Designing a minibinder against a helical surface on a phage protein

This site, on a phage protein, poses a problem of mixed chemistry. Its helices present leucine, isoleucine, methionine and phenylalanine right beside glutamate, glutamine and arginine, so a binder has to cover greasy surface while accommodating polar groups that are costly to take out of water.

The target sequence, which may be a single domain of the protein: MKKVSEVEILSLTGLLKMENDAVIAQRAINVLITDEDLKRQGEASVLAAEGRIKALKKFIEENQEIIVREE

The starting minibinder, 83 residues long: MEKLEEAEEFTEEFVESADDMDVEELEEAFEEFKSLAAEAKAEILSDPELSDDEKIRAIQRLMAALHRFSAVLTRRVLERLSQ

Predicted starting complex, target first:
């Protein structure tokens, strides 16, 4: 298991937040998009971001020794 | 939409150079992108000359840049921390 510093874990949680916020925002925008190609791109972006969110969560969980110090 | 174009240009430059960045450089790029994106969002939403449709299209351009930036950043950060 790769250990990471508290600073690096904080950066990962910030990135995870940005990805989650982006998914929420993109889903809302997708409802408003009328161009079908652009809407399809937005939907694909959500799926890709959800995959990255899973990868980030897995990495954070695997390095939990450092993460458990967060309150 | 001057700030939107800056965010798009920053993203393209980041995509081209991210493979050569260390963790500190990646964190700096993250903070800079967040600042540019916030400014672009404010510029778009406050512009009285943009119709609602024009604002939606501009926000989607910003979201596209954000998704591309996030994809590359996430990949690079996980690669650097997994070494």
């Amino acid at each position: 298991m790769k250990k990471v510093s508290e600073v690096e874990i904080l950066s990962l949680t910030g990135l995870l937040k940005m990805e989650n916020d982006a998914v929420i925002a993109q889903r809302a925008i997708n409802v408003l998009i009328t161009d079908e190609d652009l809407k399809r791109q937005g939907e694909a972006s959500v799926l890709a971001a959800e995959g990255r969110i899973k990868a980030l969560k897995k990495f954070i969980e695997e390095n939990q020794e450092i993460i458990v110090r967060e309150e | 939409m001057e700030k939107l174009e800056e965010a798009e240009e920053f993203t393209e430059e980041f995509v081209e150079s991210a493979d050569d960045m260390d963790v500190e450089e990646l964190e700096e790029a993250f903070e800079e992108f967040k600042s540019l994106a916030a400014e672009a969002k404010a510029e778009i939403l406050s512009d009285p000359e943009l119709s609602d449709d024009e604002k939606i299209r501009a926000i989607q351009r910003l979201m596209a840049a954000l998704h591309r930036f996030s994809a590359v950043l996430t990949r690079r950060v996980l690669e650097r921390l997994s070494q």

All the structures and outcomes here are computed predictions about the interface, and none is measured. At the start, the binder's helix 3 runs along the target from Leu32 to Phe59, while its helix 2 lies against target Ser11, Gly14, Leu15 and Met18. Each mutant is made from, and compared with, the best design so far, which I call the baseline.

Within the binder, the E27A change leaves predicted affinity about the same. Glu27, on helix 2, hydrogen bonds to target Ser11, whereas alanine only grazes Ser11 and Val7. Binder Val23 meanwhile picks up contact with target Glu8. The hydrogen bond seems to be worth little, and the baseline stays.

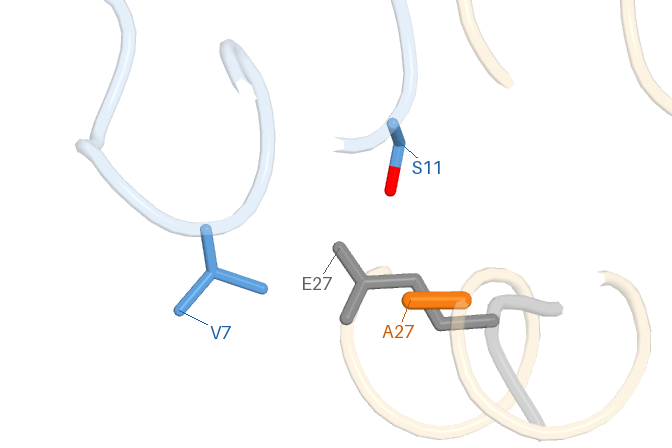
E27A, with the old side chain in gray, the new one in orange, and target Val7 and Ser11 in blue. Dashes in these pictures mark polar contacts in a single prediction; only those that persist from model to model count as bonds in the text.

With L78H, binding drops sharply, per model. Leu78, on helix 3, rests against target Leu56 and Phe59, while the histidine cannot be placed with any certainty. A polar ring is probably a poor match for this oily patch, so leucine stays.

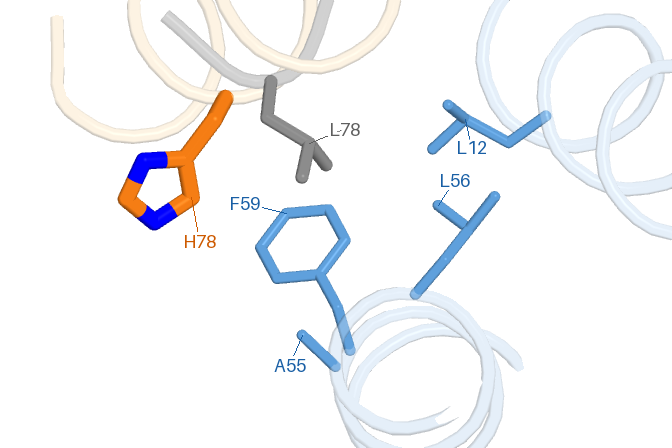
L78H near target Leu12, Ala55, Leu56 and Phe59.

The V23F mutant is predicted to outperform the baseline. Val23, on helix 2, has no consistent contact with the target, but phenylalanine reaches target Glu8. The ring plausibly covers the nonpolar carbons of that glutamate, which valine is too short to do reliably. V23F is carried forward.

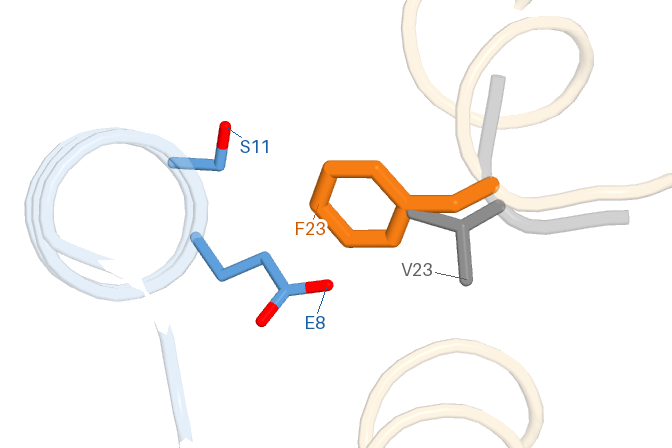
V23F near target Glu8 and Ser11.

For the K34W variant, the modelled interface binds worse. Lys34, on helix 2, only brushes target Met18, and tryptophan settles against it. Aromatic rings often pair well with methionine, so the contacts do not explain the loss. The mutation is dropped.

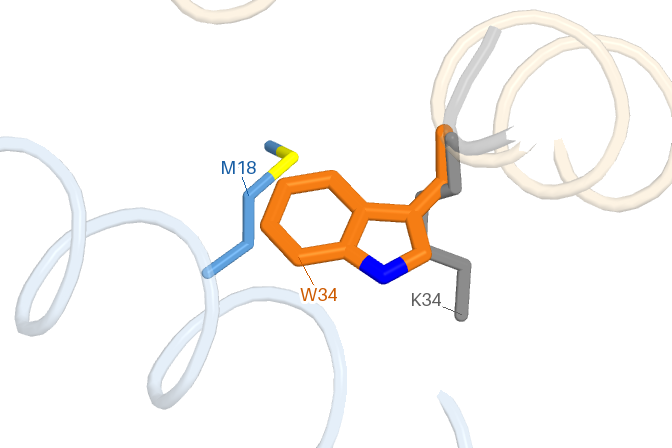
K34W beside target Met18.

In terms of binding, Q60R is expected to make the binder inferior to the baseline. Gln60, on helix 3, hydrogen bonds to target Gln26. Arginine gives that up and lies against target Leu38, bringing a charge toward a nonpolar side chain, which looks like a poor trade. Gln60 stays.

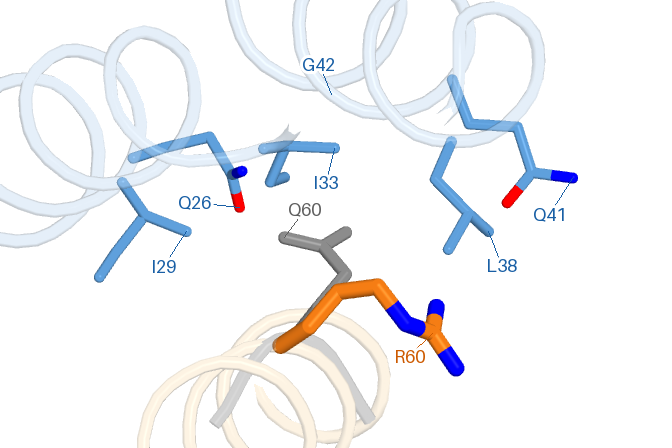
Q60R among target residues including Gln26, Ile29, Ile33 and Leu38.

The L66Y change decreases predicted affinity. Leu66, on helix 3, makes only glancing contact with target Ala22, while tyrosine presses on both Ala22 and Met18. Binder Arg57 also gains a salt bridge to target Asp35, and binder Gln60 meets target Ile33. These gains do not account for the result, though burying tyrosine's hydroxyl may carry a cost. Leucine is kept.

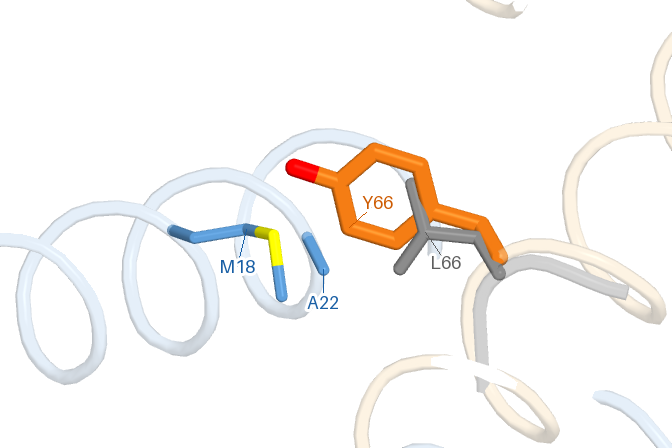
L66Y near target Met18 and Ala22.

With S70L, binding rises, per model. Ser70, on helix 3, hardly reaches target Met18, Glu19 and Arg52, whereas leucine sits against Met18 and Glu19. Binder Lys34, Gln60 and Leu66 also gain contact with target Met18, Ile33 and Ala22, respectively. The likely reading is that leucine fills a gap and lets the surrounding surfaces close up. S70L joins V23F in the baseline.

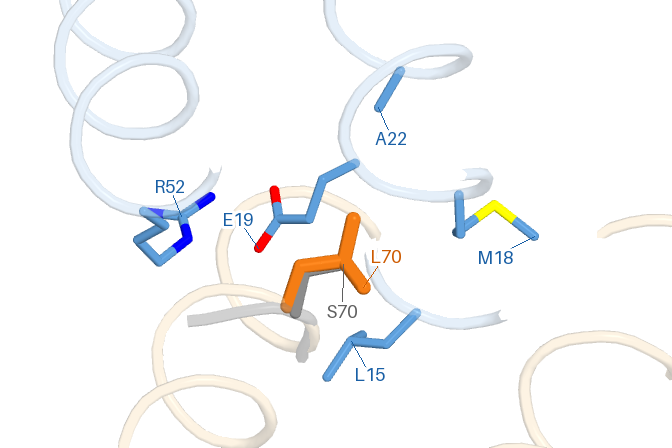
S70L near target Leu15, Met18, Glu19, Ala22 and Arg52.

The I56V mutant is predicted to perform like the baseline. At this helix 3 position, both side chains lean on target Leu32, so isoleucine's extra carbon appears dispensable. With nothing gained, Ile56 stays.

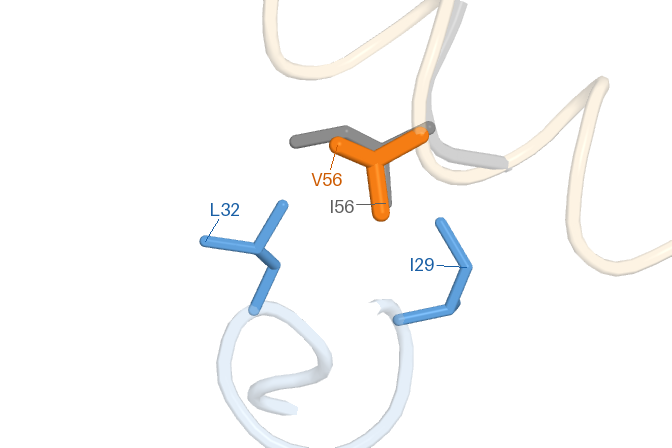
I56V beside target Ile29 and Leu32.

For the Q60K variant, the computed interface binds worse. In the current baseline Gln60 lies against target Ile33, and lysine keeps that contact and adds target Leu38. Since arginine also loses here, I infer that a long, positive side chain suits these hydrophobic neighbors less than a neutral amide does. Glutamine is retained.

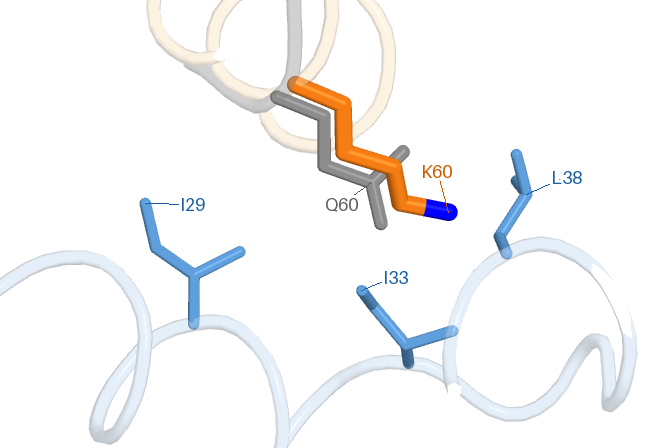
Q60K near target Ile29, Ile33 and Leu38.

As for binding, E27N is expected to leave the binder on par with the baseline. The shorter asparagine loses the hydrogen bond to target Ser11 and only skims that residue. This agrees with the alanine mutant, perhaps because water can replace such a bond cheaply. Glu27 remains.

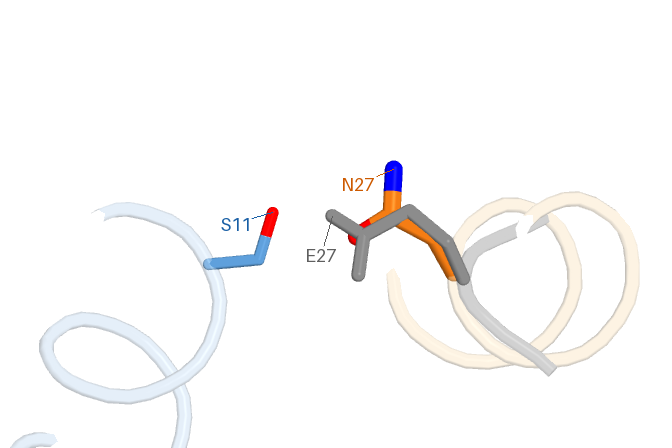
E27N beside target Ser11.

The L70R change greatly decreases predicted affinity. Arginine forms a salt bridge with target Glu19 and touches Ala22, but it gives up leucine's contact with Met18 and puts its charge close to target Arg52. Binder Met63, Leu66 and His67 all lose contact with target Ala22. Repulsion and disturbed packing probably outweigh the salt bridge, and Leu70 stays.

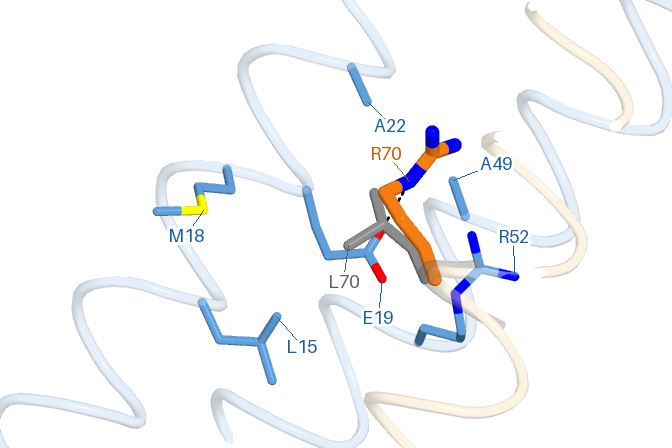
L70R among target residues including Met18, Glu19, Ala22 and Arg52.

With L78W, binding falls steeply, per model. Leu78 now contacts target Ala55, Leu56 and Phe59, and tryptophan keeps only Ala55. Taken with the histidine result, this suggests that the patch needs leucine's shape as well as its greasiness, and that these rigid rings fit badly. The baseline is unchanged.

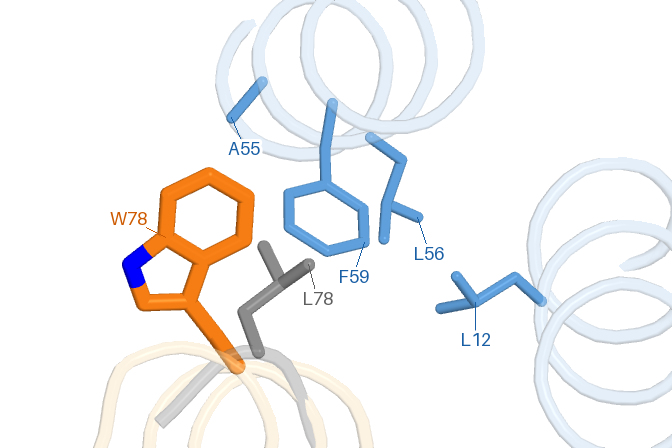
L78W near target Leu12, Ala55, Leu56 and Phe59.

The T74V mutant is predicted to match the baseline. Valine, about the size of threonine, preserves this helix 3 position's packing against target Arg52 and Leu56 but cannot hydrogen bond to Glu19. Binder His67 also loses contact with target Ala22, and binder Leu78 with target Ala55. Shape seems to matter more here than the hydroxyl. Thr74 is kept.

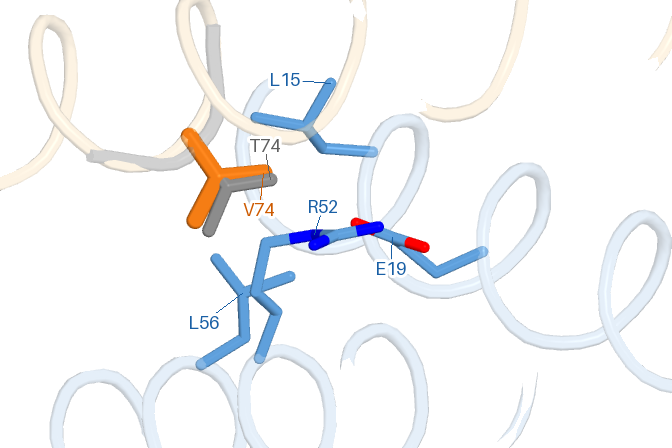
T74V near target Leu15, Glu19, Arg52 and Leu56.

For the K34L variant, the modelled interface binds about as well as before. Both lysine and leucine rest on target Met18, so the charge appears unnecessary. Tryptophan's earlier loss may reflect its bulk, although that was on a different baseline. Lys34 stays.

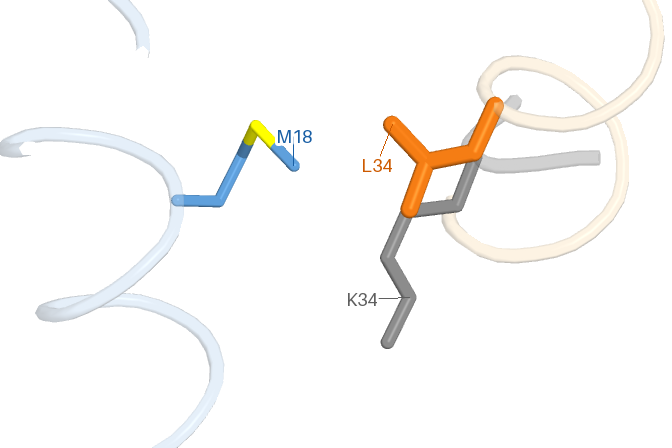
K34L beside target Met18.

In terms of predicted binding, A71Q puts the binder level with the baseline. Ala71, on helix 3, sits against target Arg52, which the longer glutamine scarcely meets. That contact apparently contributes little, and the mutation is not kept.

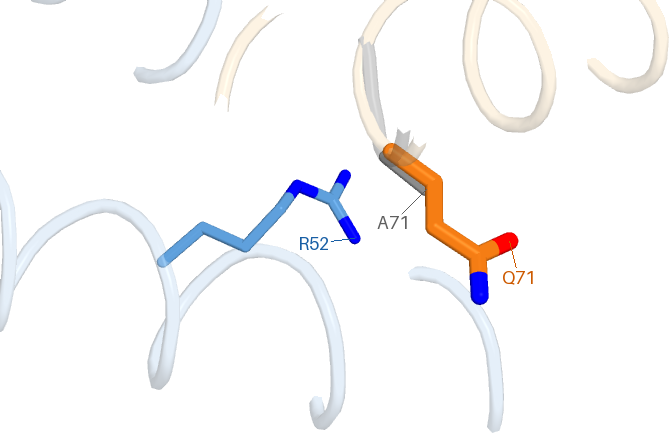
A71Q beside target Arg52.

Within the binder, the F30R change increases predicted affinity. On helix 2, arginine covers the same target residues as phenylalanine, namely Gly14, Leu15 and Met18, while binder Lys34 loses its contact with Met18. The contacts alone do not explain the gain. Possibly arginine's carbon chain does the packing while its charged tip stays in water. F30R is carried forward.

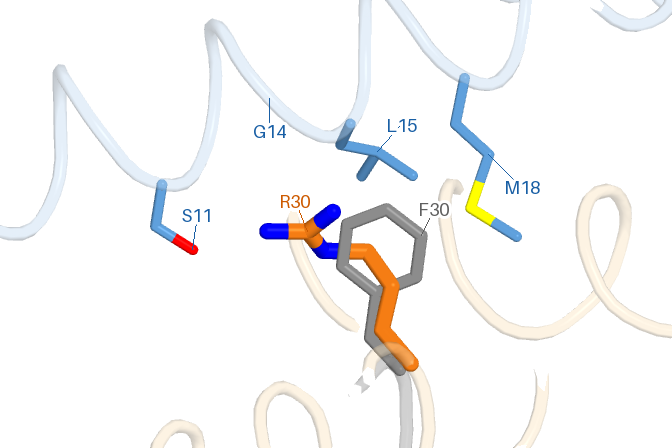
F30R near target Ser11, Gly14, Leu15 and Met18.

With R30W, binding drops, per model. Tryptophan holds on to target Met18 but loses Gly14 and Leu15. Elsewhere, binder Gln60 gains a hydrogen bond to target Gln41, and binder Met63 replaces Ile56 against target Ile29. Both aromatic residues trail arginine, which suggests that a stiff ring is less suited to this spot. Arg30 stays.

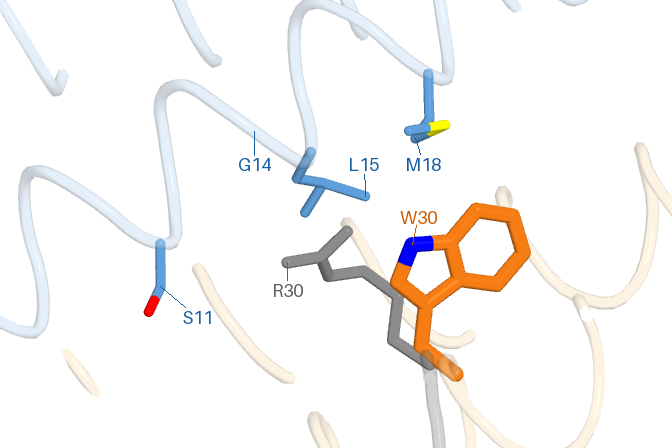
R30W near target Ser11, Gly14, Leu15 and Met18.

The R30K mutant is predicted to perform like the baseline. Lysine also keeps only target Met18, which binder Lys34 and Phe69 now touch too. Losing target Gly14 and Leu15 is therefore unlikely to be tryptophan's whole problem, and a preference for a flexible, positive side chain fits every variant here. Arginine is retained.

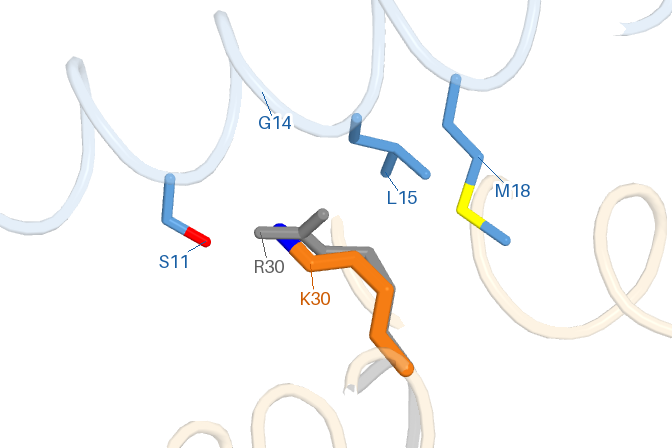
R30K near target Ser11, Gly14, Leu15 and Met18.

For the L70S variant, the computed interface binds worse. Going back to serine reduces the packing against target Met18 and Glu19 to a faint touch. Binder Ile56 loses target Ile29 and binder Leu78 loses target Ala55, although binder Phe69 gains target Met18. This supports the idea that leucine fills a gap, and Leu70 stays.

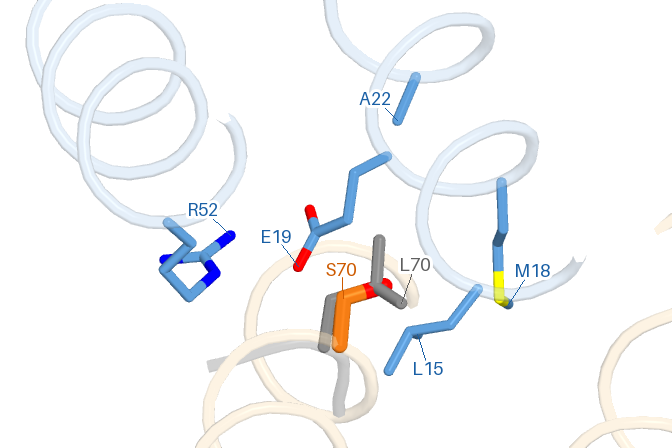
L70S near target Leu15, Met18, Glu19, Ala22 and Arg52.

The best design overall carries V23F, F30R and S70L. It is predicted to bind far better than the start, and its interface is modelled with confidence.

Its sequence: MEKLEEAEEFTEEFVESADDMDFEELEEAREEFKSLAAEAKAEILSDPELSDDEKIRAIQRLMAALHRFLAVLTRRVLERLSQ

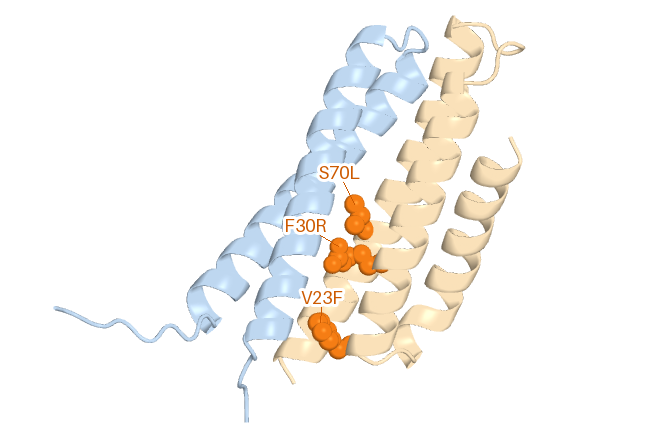
The final complex, with the target in pale blue, the binder in pale orange and the side chains changed by V23F, F30R and S70L as orange spheres.

What the predictions favor against this target is, above all, well-fitted aliphatic packing from helix 3. Leucine is preferred at binder position 78, against target Ala55, Leu56 and Phe59, and at position 70, against target Met18 and Glu19. Position 60 does best with neutral glutamine near target Gln26 and Ile33, while the beta-branched residues tried at 56 and 74 serve about equally. Binder Ile59, Met63, His67, Leu73, Val77 and Leu81 complete this face, though no mutant tests them.

On helix 2, the predictions favor phenylalanine at 23, long enough to reach target Glu8, and arginine or lysine at 30, beside target Met18. The hydrogen bonds from binder Glu27 and Thr74 appear optional, and position 71 tolerates glutamine.

The things to avoid in the binder are histidine or tryptophan at 78, a positive charge at 60 or 70, serine at 70, and the bulky rings of tryptophan at 30 or 34 and tyrosine at 66. Several of these add contacts and still lower predicted affinity, so judge a side chain by how its shape and charge suit all its neighbors.